# Substitutions in a nanobody designed against a SUKH-3 immunity protein

Target, a SUKH-3 immunity protein from Neisseriaceae: MSRFNAKTLQVLRQAGWHPNRRTDIAAIAARAAACGYEIGENVRAFVREFDGLSVGYPNGNFLFEFRARSEYCSREWFLEIANMVGENGLVVGSTPAVFLIIGESGRMYGYCDDIGETYLVGACMDEGVEFVCRRGNPFKHPL

Starting nanobody, numbered sequentially along the chain: DVQLQASGGGSVQAGGSLRLSCVASQNLDDGVPLGWYRQVPGSQRERVALIFGDQTEYAGSVEGRFTISRDNAKNSIYLQMNNLKPEDSAVYYCRARDKGQYWGQGTQVTVSS

Predicted complex (target, then binder):
């Protein structure tokens, strides 16, 4: 069976994804390290493959961007993430309504700063990508 | 920074209506996600209604009874609340999400049976 369902593959390919995509993550890794976080292999693998992609929503007026932004790469953010999800991790995407976090375990989480809620969106990076590409509406409550 | 001023709360009997208003200090264009939230003392703040562009979303408990809208010329968002129930009693907050999150000061809604 394919890694992703057909609708998700269409969304990813339209955004510029392909199975061998690899981006240079040296700047992201250096920024995290400067703030006390040595990112592990699961985090590296996600960022290497998906950082820089923007995917559209079927009914939305904006894009979900897979991007490890410097604004979310600070000691304070890394401590907050560890407290929220119970493991070290990195913000690797966002919408106006939710931050996407990948943990060292490879689990992916949504964080809604408006209501202070954190939830598991995938047991691995592929499930998290499927969740993002299938949501369709950025204002939907994940709970 | 965006400053938000909420108003329009009050006391009503069950089945009544209220309209909440929230005026922003700056332009509210379609690219700024806006919303109404509510909080009962001792509970977590919850989403009531969100608006972004032409898309809206409501909590299931208020869908069909509440309507969020915006008037960009007046830098305002509104929450029309119809068929109010005692469980709708709360402090209602407006929110704008720009670079940071900005909250109004809250307006009390009290619905008596």
């Amino acid at each position: 069976m394919s890694r992703f369902n057909a609708k998700t593959l269409q969304v990813l390919r339209q955004a510029g994804w392909h199975p061998n995509r690899r981006t240079d993550i040296a700047a992201i890794a250096a920024r995290a390290a400067a703030c006390g976080y040595e990112i592990g292999e699961n985090v590296r693998a996600f960022v290497r493959e998906f950082d820089g992609l923007s995917v559209g929503y079927p009914n939305g007026n904006f894009l979900f961007e897979f991007r490890a932004r410097s604004e979310y790469c600070s000691r304070e953010w890394f401590l907050e993430i560890a407290n929220m999800v119970g493991e070290n991790g990195l913000v690797v995407g966002s919408t106006p309504a939710v931050f996407l976090i990948i943990g060292e375990s490879g689990r992916m989480y949504g964080y809604c700063d408006d209501i202070g809620e954190t939830y598991l969106v995938g047991a691995c990076m592929d499930e998290g990508v499927e969740f993002v590409c299938r949501r369709g509406n950025p204002f939907k409550h994940p709970l | 920074d965006v400053q938000l001023q909420a108003s329009g709360g009050g006391s009503v009997q069950a089945g009544g209506s209220l309209r909440l208003s929230c005026v922003a200090s700056q332009n509210l264009d379609d690219g700024v996600p806006l919303g109404w939230y509510r909080q009962v003392p001792g509970s977590q703040r919850e989403r009531v209604a969100l608006i972004f562009g032409d898309q809206t979303e409501y909590a299931g408990s208020v869908e069909g009874r509440f309507t969020i809208s915006r008037d960009n010329a007046k830098n305002s968002i509104y929450l029309q609340m119809n068929n109010l129930k005692p469980e709708d009693s709360a402090v209602y907050y407006c929110r704008a999400r720009d670079k940071g999150q900005y909250w109004g000061q809250g307006t009390q809604v009290t619905v008596s049976s």

All structures and binding outcomes here were predicted by computer rather than measured.

## 1. Glu57Ser

With Glu57Ser, predicted binding went down sharply. In the starting design, this CDR2 glutamate lay against the target's Phe139. Serine removed both reach and negative charge, and either may have mattered, but the variant could not be placed reliably on the target. The starting design remained the parent.

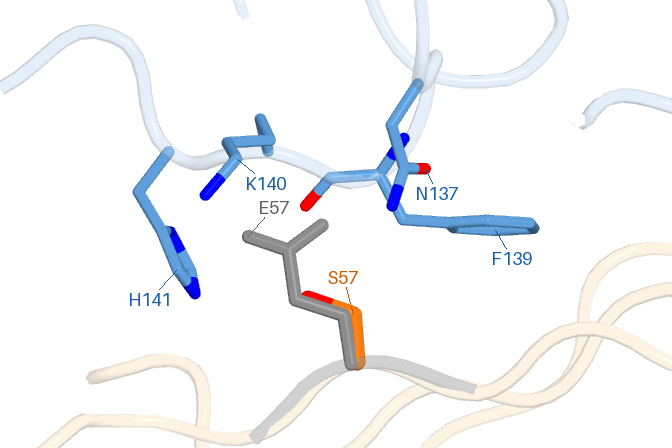
Glu57Ser laid onto the parent's pose near the target's Asn137, Phe139, Lys140 and His141, with the old side chain gray, the new one orange and target residues blue. Throughout, dashed lines are the polar contacts of just the one model drawn; some don't hold up in repeat predictions, and the text doesn't count them.

## 2. Phe52Trp and Glu57Asp

When it came to Phe52Trp with Glu57Asp, both in CDR2, predicted binding got better. The nanobody shifted on the target. Phe52 had touched the target's Phe62 and Pro96, whereas Trp52 kept only Pro96. Position 57 traded its contact with the target's Phe139 for a salt bridge to Lys140. That charge pairing may have helped, though neither substitution was tested alone. This variant became the parent.

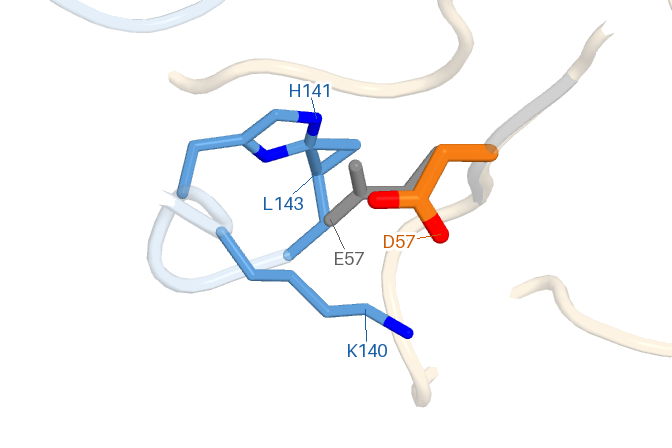
Glu57Asp near the target's Lys140, His141 and Leu143, with the old binder laid onto the new pose.

## 3. Pro33Ile

Pro33Ile rendered the nanobody a weaker binder in the prediction. This CDR1 position rested on the target's Pro96 with either side chain, and the binder's Arg47 even gained contact with the target's Asp114. The contacts did not explain the decline, although proline's rigidity may have helped shape the loop. Pro33 stayed.

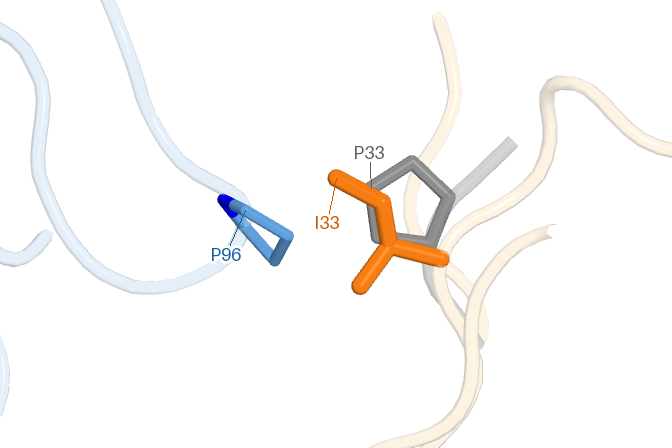
Pro33Ile beside the target's Pro96.

## 4. Ala59Thr and Arg97Ser

Ala59Thr with Arg97Ser was a large predicted loss for binding. Ala59 in CDR2 had made no lasting contact, but Arg97 in CDR3 had leaned on the target's Phe99 and formed a salt bridge with Asp113. The variant had no dependable docking position. Losing the arginine was the likelier cause, though the pairing left that unproven. Neither substitution was kept.

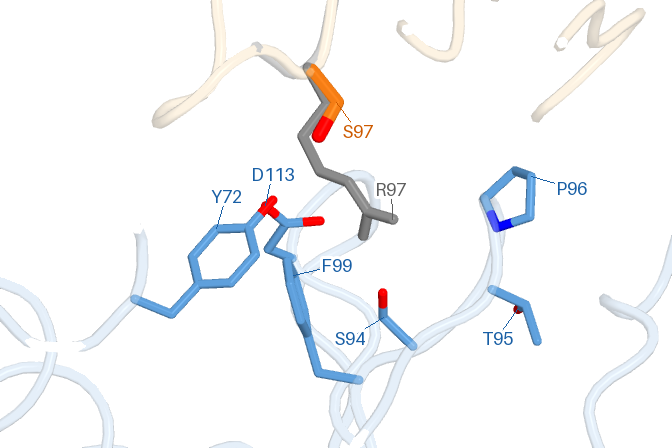
Arg97Ser laid onto the parent's pose, with target residues including Tyr72, Pro96, Phe99 and Asp113.

## 5. Asp29Ser

Asp29Ser left predicted affinity about level with the parent's. Neither side chain at this CDR1 position made steady contact with the target. Elsewhere, the salt bridge from the binder's Asp57 to the target's Lys140 disappeared, suggesting that it was not essential. The parent kept Asp29.

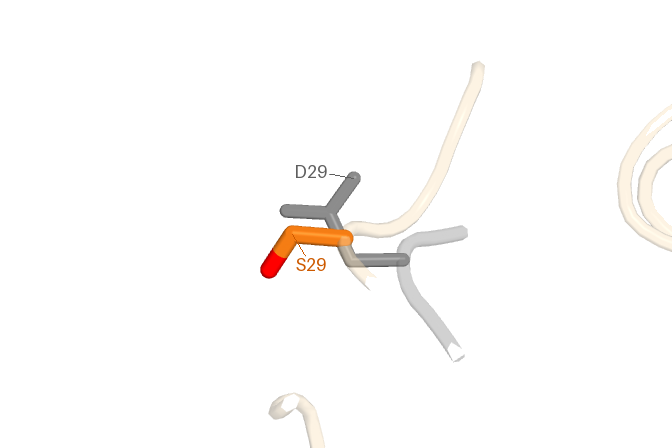
Asp29Ser, with no target residue close enough to be drawn.

## 6. Lys99Ser

The Lys99Ser variant looked like a far worse binder than the parent in the model. Lys99 in CDR3 had only grazed the target's Glu71, Tyr72 and Trp77, and serine made no lasting contact. The nanobody moved, its Arg97 and Gln101 lost their bonds to the target's Asp113, and its Asp57 parted from the target's Lys140. A new hydrogen bond from Arg97 to the target's Pro96 backbone apparently did not compensate. The lysine, which stayed, may have helped orient CDR3 on this acidic surface.

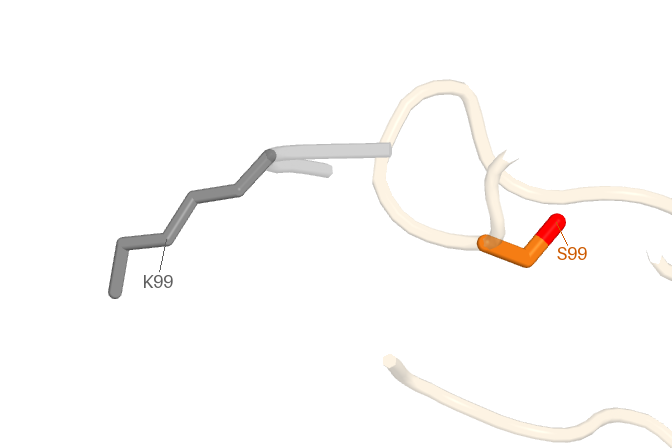
Lys99Ser with the old binder laid onto the new pose and no target residue near enough to show.

## 7. Tyr58Asp and Arg97Thr

With Tyr58Asp and Arg97Thr together, predicted binding dropped steeply. Tyr58 in CDR2 had no regular partner on the target, while Arg97 had engaged the target's Phe99 and Asp113. Threonine offered neither arginine's length nor its charge, and no trustworthy complex emerged. Suspicion again fell on position 97, but an effect of Asp58 could not be excluded. The parent was unchanged.

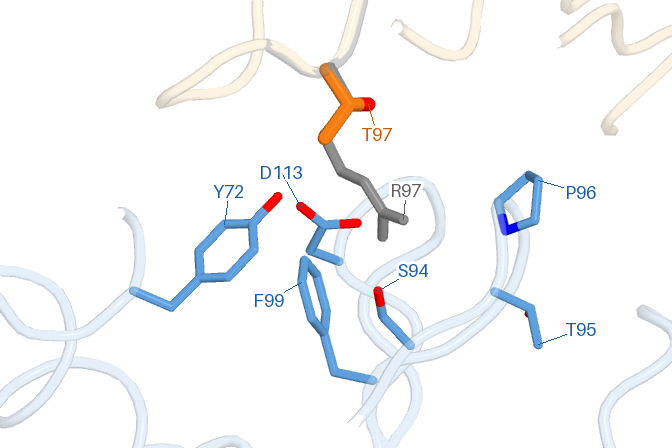
Arg97Thr laid onto the parent's pose, near target residues including Ser94, Pro96, Phe99 and Asp113.

## 8. Tyr58Phe

As for Tyr58Phe, predicted binding stayed about where it was. Removing the hydroxyl left a ring that brushed the target's Phe139 and Lys140, where tyrosine had made no steady contact. The hydroxyl seemed dispensable and the new contact too light to matter, and Tyr58 was retained.

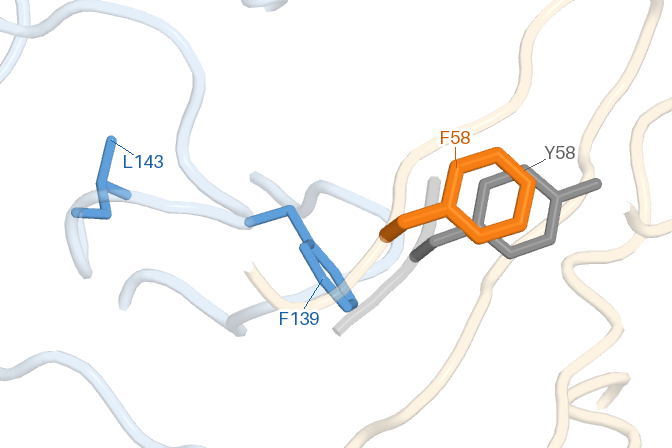
Tyr58Phe near the target's Phe139 and Leu143.

## 9. Trp52Leu

Trp52Leu made the nanobody a much stronger binder in the prediction. Tryptophan had touched only the target's Pro96, but leucine settled along Ser94, Thr95 and Pro96. The smaller, branched side chain probably fitted this strand-to-loop stretch more closely and let the nanobody reseat itself.

In the shifted pose, the binder's Gly31 made a backbone hydrogen bond to the target's Tyr72, and its Pro33 moved from the target's Pro96 to Phe99. The binder's Arg47 and Gln101 gave up packing against the target's Ile115 and Asp113, respectively, and its Asp29 came near the target's like-charged Glu71. This variant became the parent.

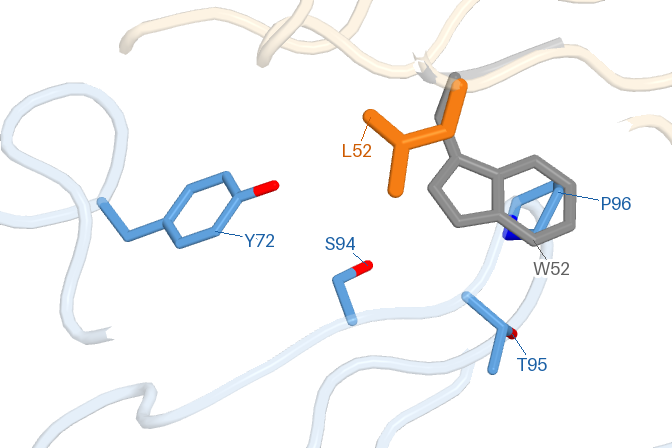
Trp52Leu by the target's Tyr72, Ser94, Thr95 and Pro96, with the old binder laid onto the new pose.

## 10. Leu50Trp

Leu50Trp was a heavy loss for predicted binding. Leu50 in CDR2 had sat against the target's Pro96 and Ala97, whereas tryptophan only skimmed Ala97. CDR1 also lost its hold on the target's Tyr72 and Phe99. The indole was probably too bulky to let the surfaces close, and Leu50 stayed.

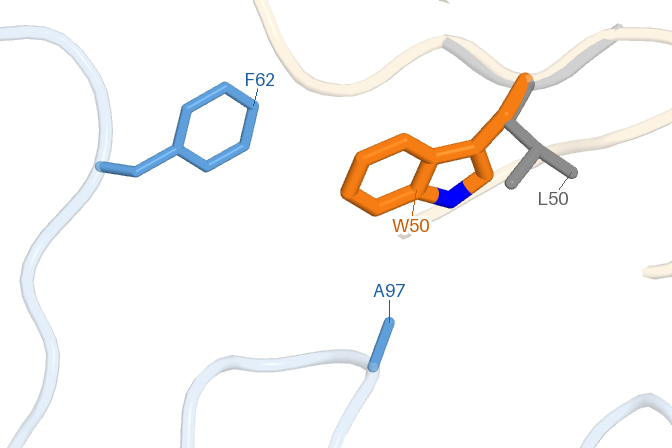
Leu50Trp near the target's Phe62 and Ala97, with the old binder laid onto the new pose.

## 11. Asp57His

Asp57His left predicted affinity greatly diminished versus the parent. Asp57 had touched the target's Pro96 while pairing with Lys140. Histidine, larger and lacking the negative charge, was plausibly a poor match for that spot, and the model found no convincing placement for the variant. It was not carried forward.

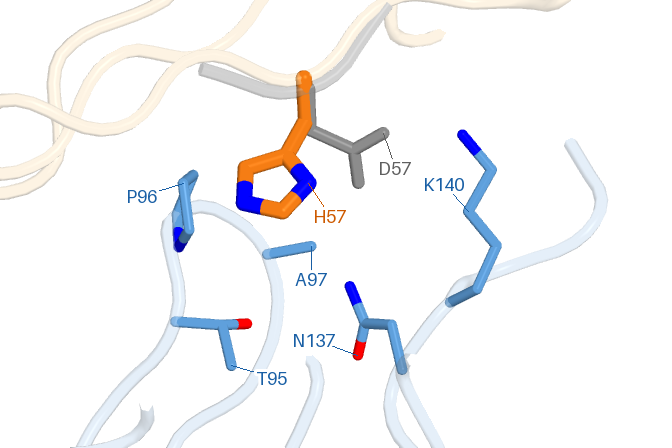
Asp57His laid onto the parent's pose, near target residues including Pro96, Asn137 and Lys140.

## 12. Arg95Gly

The Arg95Gly variant was modelled as a much poorer binder than the parent. Arg95 in CDR3 had formed a salt bridge with the target's Asp113 and lain against Asp114, and glycine did neither. The binder's Arg97 also lost the target's Trp77 and Glu80, despite gaining a hydrogen bond to the Pro96 backbone, while the binder's Gln101 picked up the target's Asp114. Arg95 thus appeared both to complement the acidic loop and to keep its neighbour positioned. It was retained.

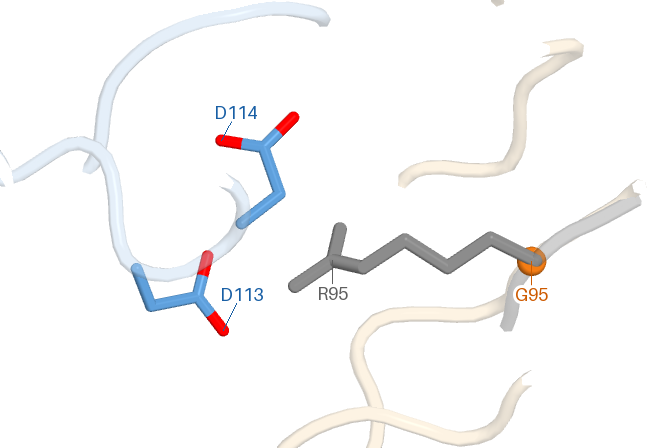
Arg95Gly opposite the target's Asp113 and Asp114.

## 13. Asp57Gly

With Asp57Gly, predicted binding fell a long way. Glycine lost both the contact with the target's Pro96 and the salt bridge to Lys140, and may have loosened CDR2. Serine, histidine and glycine had now all fared badly in place of an acid here, suggesting a preference for a carboxylate even if that particular bridge was optional. Asp57 stayed.

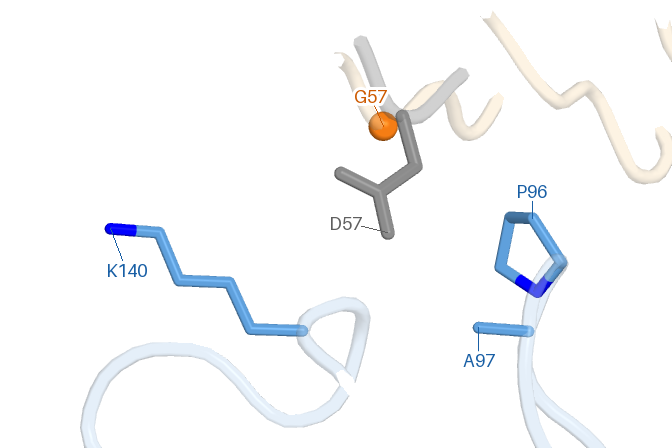
Asp57Gly near the target's Pro96, Ala97 and Lys140.

## 14. Leu50Lys

When it came to Leu50Lys, predicted binding got worse. Lysine preserved leucine's contacts with the target's Pro96 and Ala97, adding a hydrogen bond to the Pro96 backbone and a salt bridge to Asp114. However, the binder's Arg47 switched its hydrogen bond from the target's Ala97 backbone to that of Leu143, and the binder's Asp29 replaced Gly31 as the partner of the target's Tyr72. The cost of partly burying a charge, or these rearrangements, may have outweighed the new bonds. Leucine was kept.

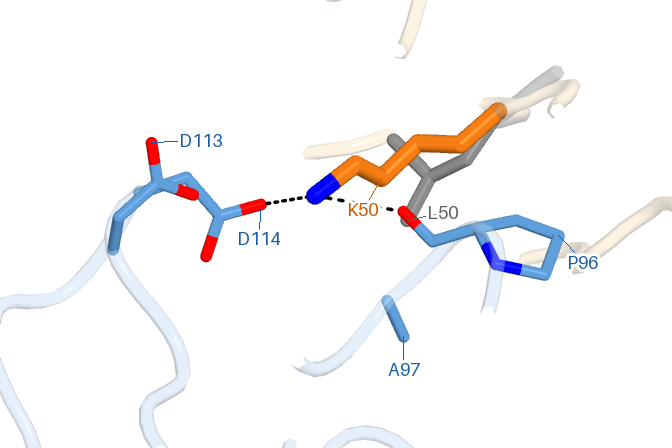
Leu50Lys among the target's Pro96, Ala97, Asp113 and Asp114.

## 15. Gly31Ala and Leu50Phe

Gly31Ala with Leu50Phe rendered the nanobody far less potent at binding in the model. In CDR1, Ala31 lacked glycine's backbone hydrogen bond to the target's Tyr72. Phe50 kept the target's Ala97 but traded Pro96 for Phe139. As the pose shifted, the binder's Leu52 lost the target's Ser94, and its Pro33 slid from the target's Phe99 back to Pro96. Added bulk at either position could have spoiled the fit, and neither substitution was kept.

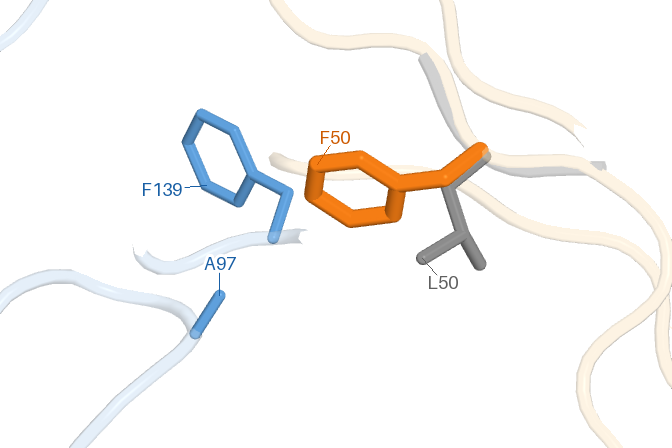
Leu50Phe near the target's Ala97 and Phe139, with the old binder laid onto the new pose.

## 16. Ile51Val

Ile51Val was predicted to be roughly binding-neutral. Both side chains at this CDR2 position made only glancing contact with the target's Pro96, so removing one carbon apparently changed little. The parent kept Ile51.

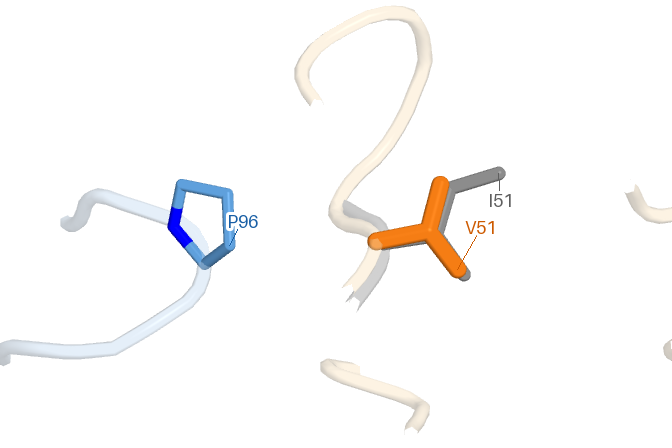
Ile51Val near the target's Pro96.

## 17. Asp29Ser

Asp29Ser, now made in the Leu52 background, improved predicted affinity over the parent. Asp29 had sat close to the target's Glu71, and serine replaced that likely repulsion with a hydrogen bond. The binder's Ala59 and Lys99 also gained contacts with the target's Leu143 and Ser74, respectively. The same substitution had been neutral in variant 5, presumably because position 29 had not yet been brought up to Glu71. This time it was carried forward.

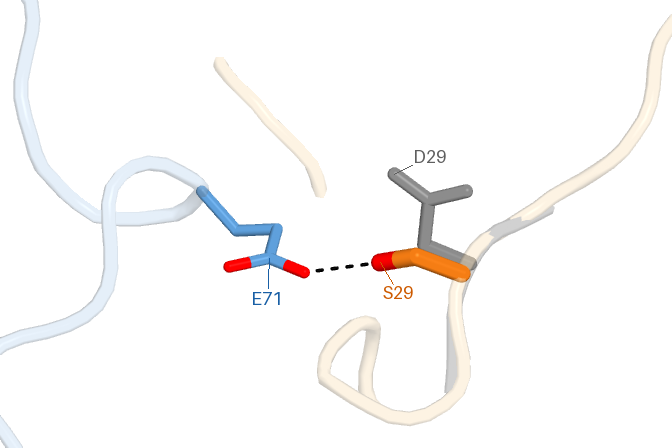
Asp29Ser beside the target's Glu71.

## What the predictions favor against this target

Variant 17 was the best design overall, differing from the start by Asp29Ser, Phe52Leu and Glu57Asp. It had a confidently modelled interface and far better predicted binding than the starting nanobody.

Final sequence: DVQLQASGGGSVQAGGSLRLSCVASQNLSDGVPLGWYRQVPGSQRERVALILGDQTDYAGSVEGRFTISRDNAKNSIYLQMNNLKPEDSAVYYCRARDKGQYWGQGTQVTVSS

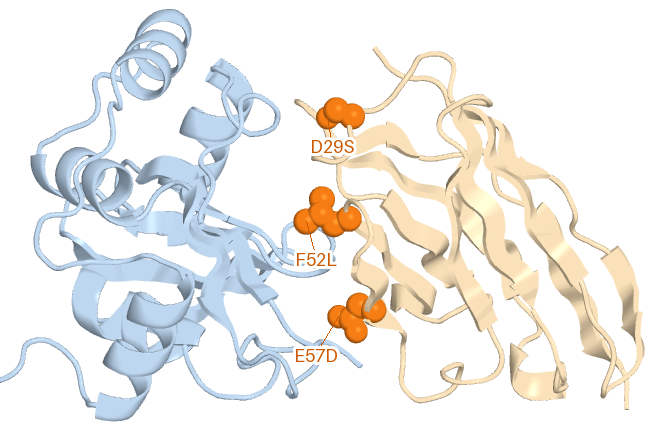
The whole final complex, with the target pale blue, the binder pale orange and the side chains that differ from the start as orange spheres.

The predictions favored positive charge facing the target's acidic residues. The binder's Arg95 and Arg97 paired with Asp113, and Arg97 also reached Glu80, Trp77 and Phe99. The target's Asp114 was held by framework Arg47 and Tyr37, neither of which was varied. Every variant that shortened the binder's Arg95, Arg97 or Lys99 fared much worse, although Arg97 was never changed alone.

Along the target's Ser94 to Ala97, the predictions favored medium-sized aliphatic side chains, with leucine at binder positions 50 and 52. An acid was preferred at binder position 57, even though the final Asp57 rested on the target's Pro96 without a steady bridge to Lys140. In CDR1, the favored arrangement was a small, neutral hydrogen-bonding residue at 29 facing the target's Glu71, glycine at 31 by Tyr72, and proline at 33 against Phe99.

Conservative changes at binder positions 51 and 58 were tolerated. The predictions argued against tryptophan at 50 or 52, lysine at 50 despite its extra bonds, and a negative charge beside the target's Glu71.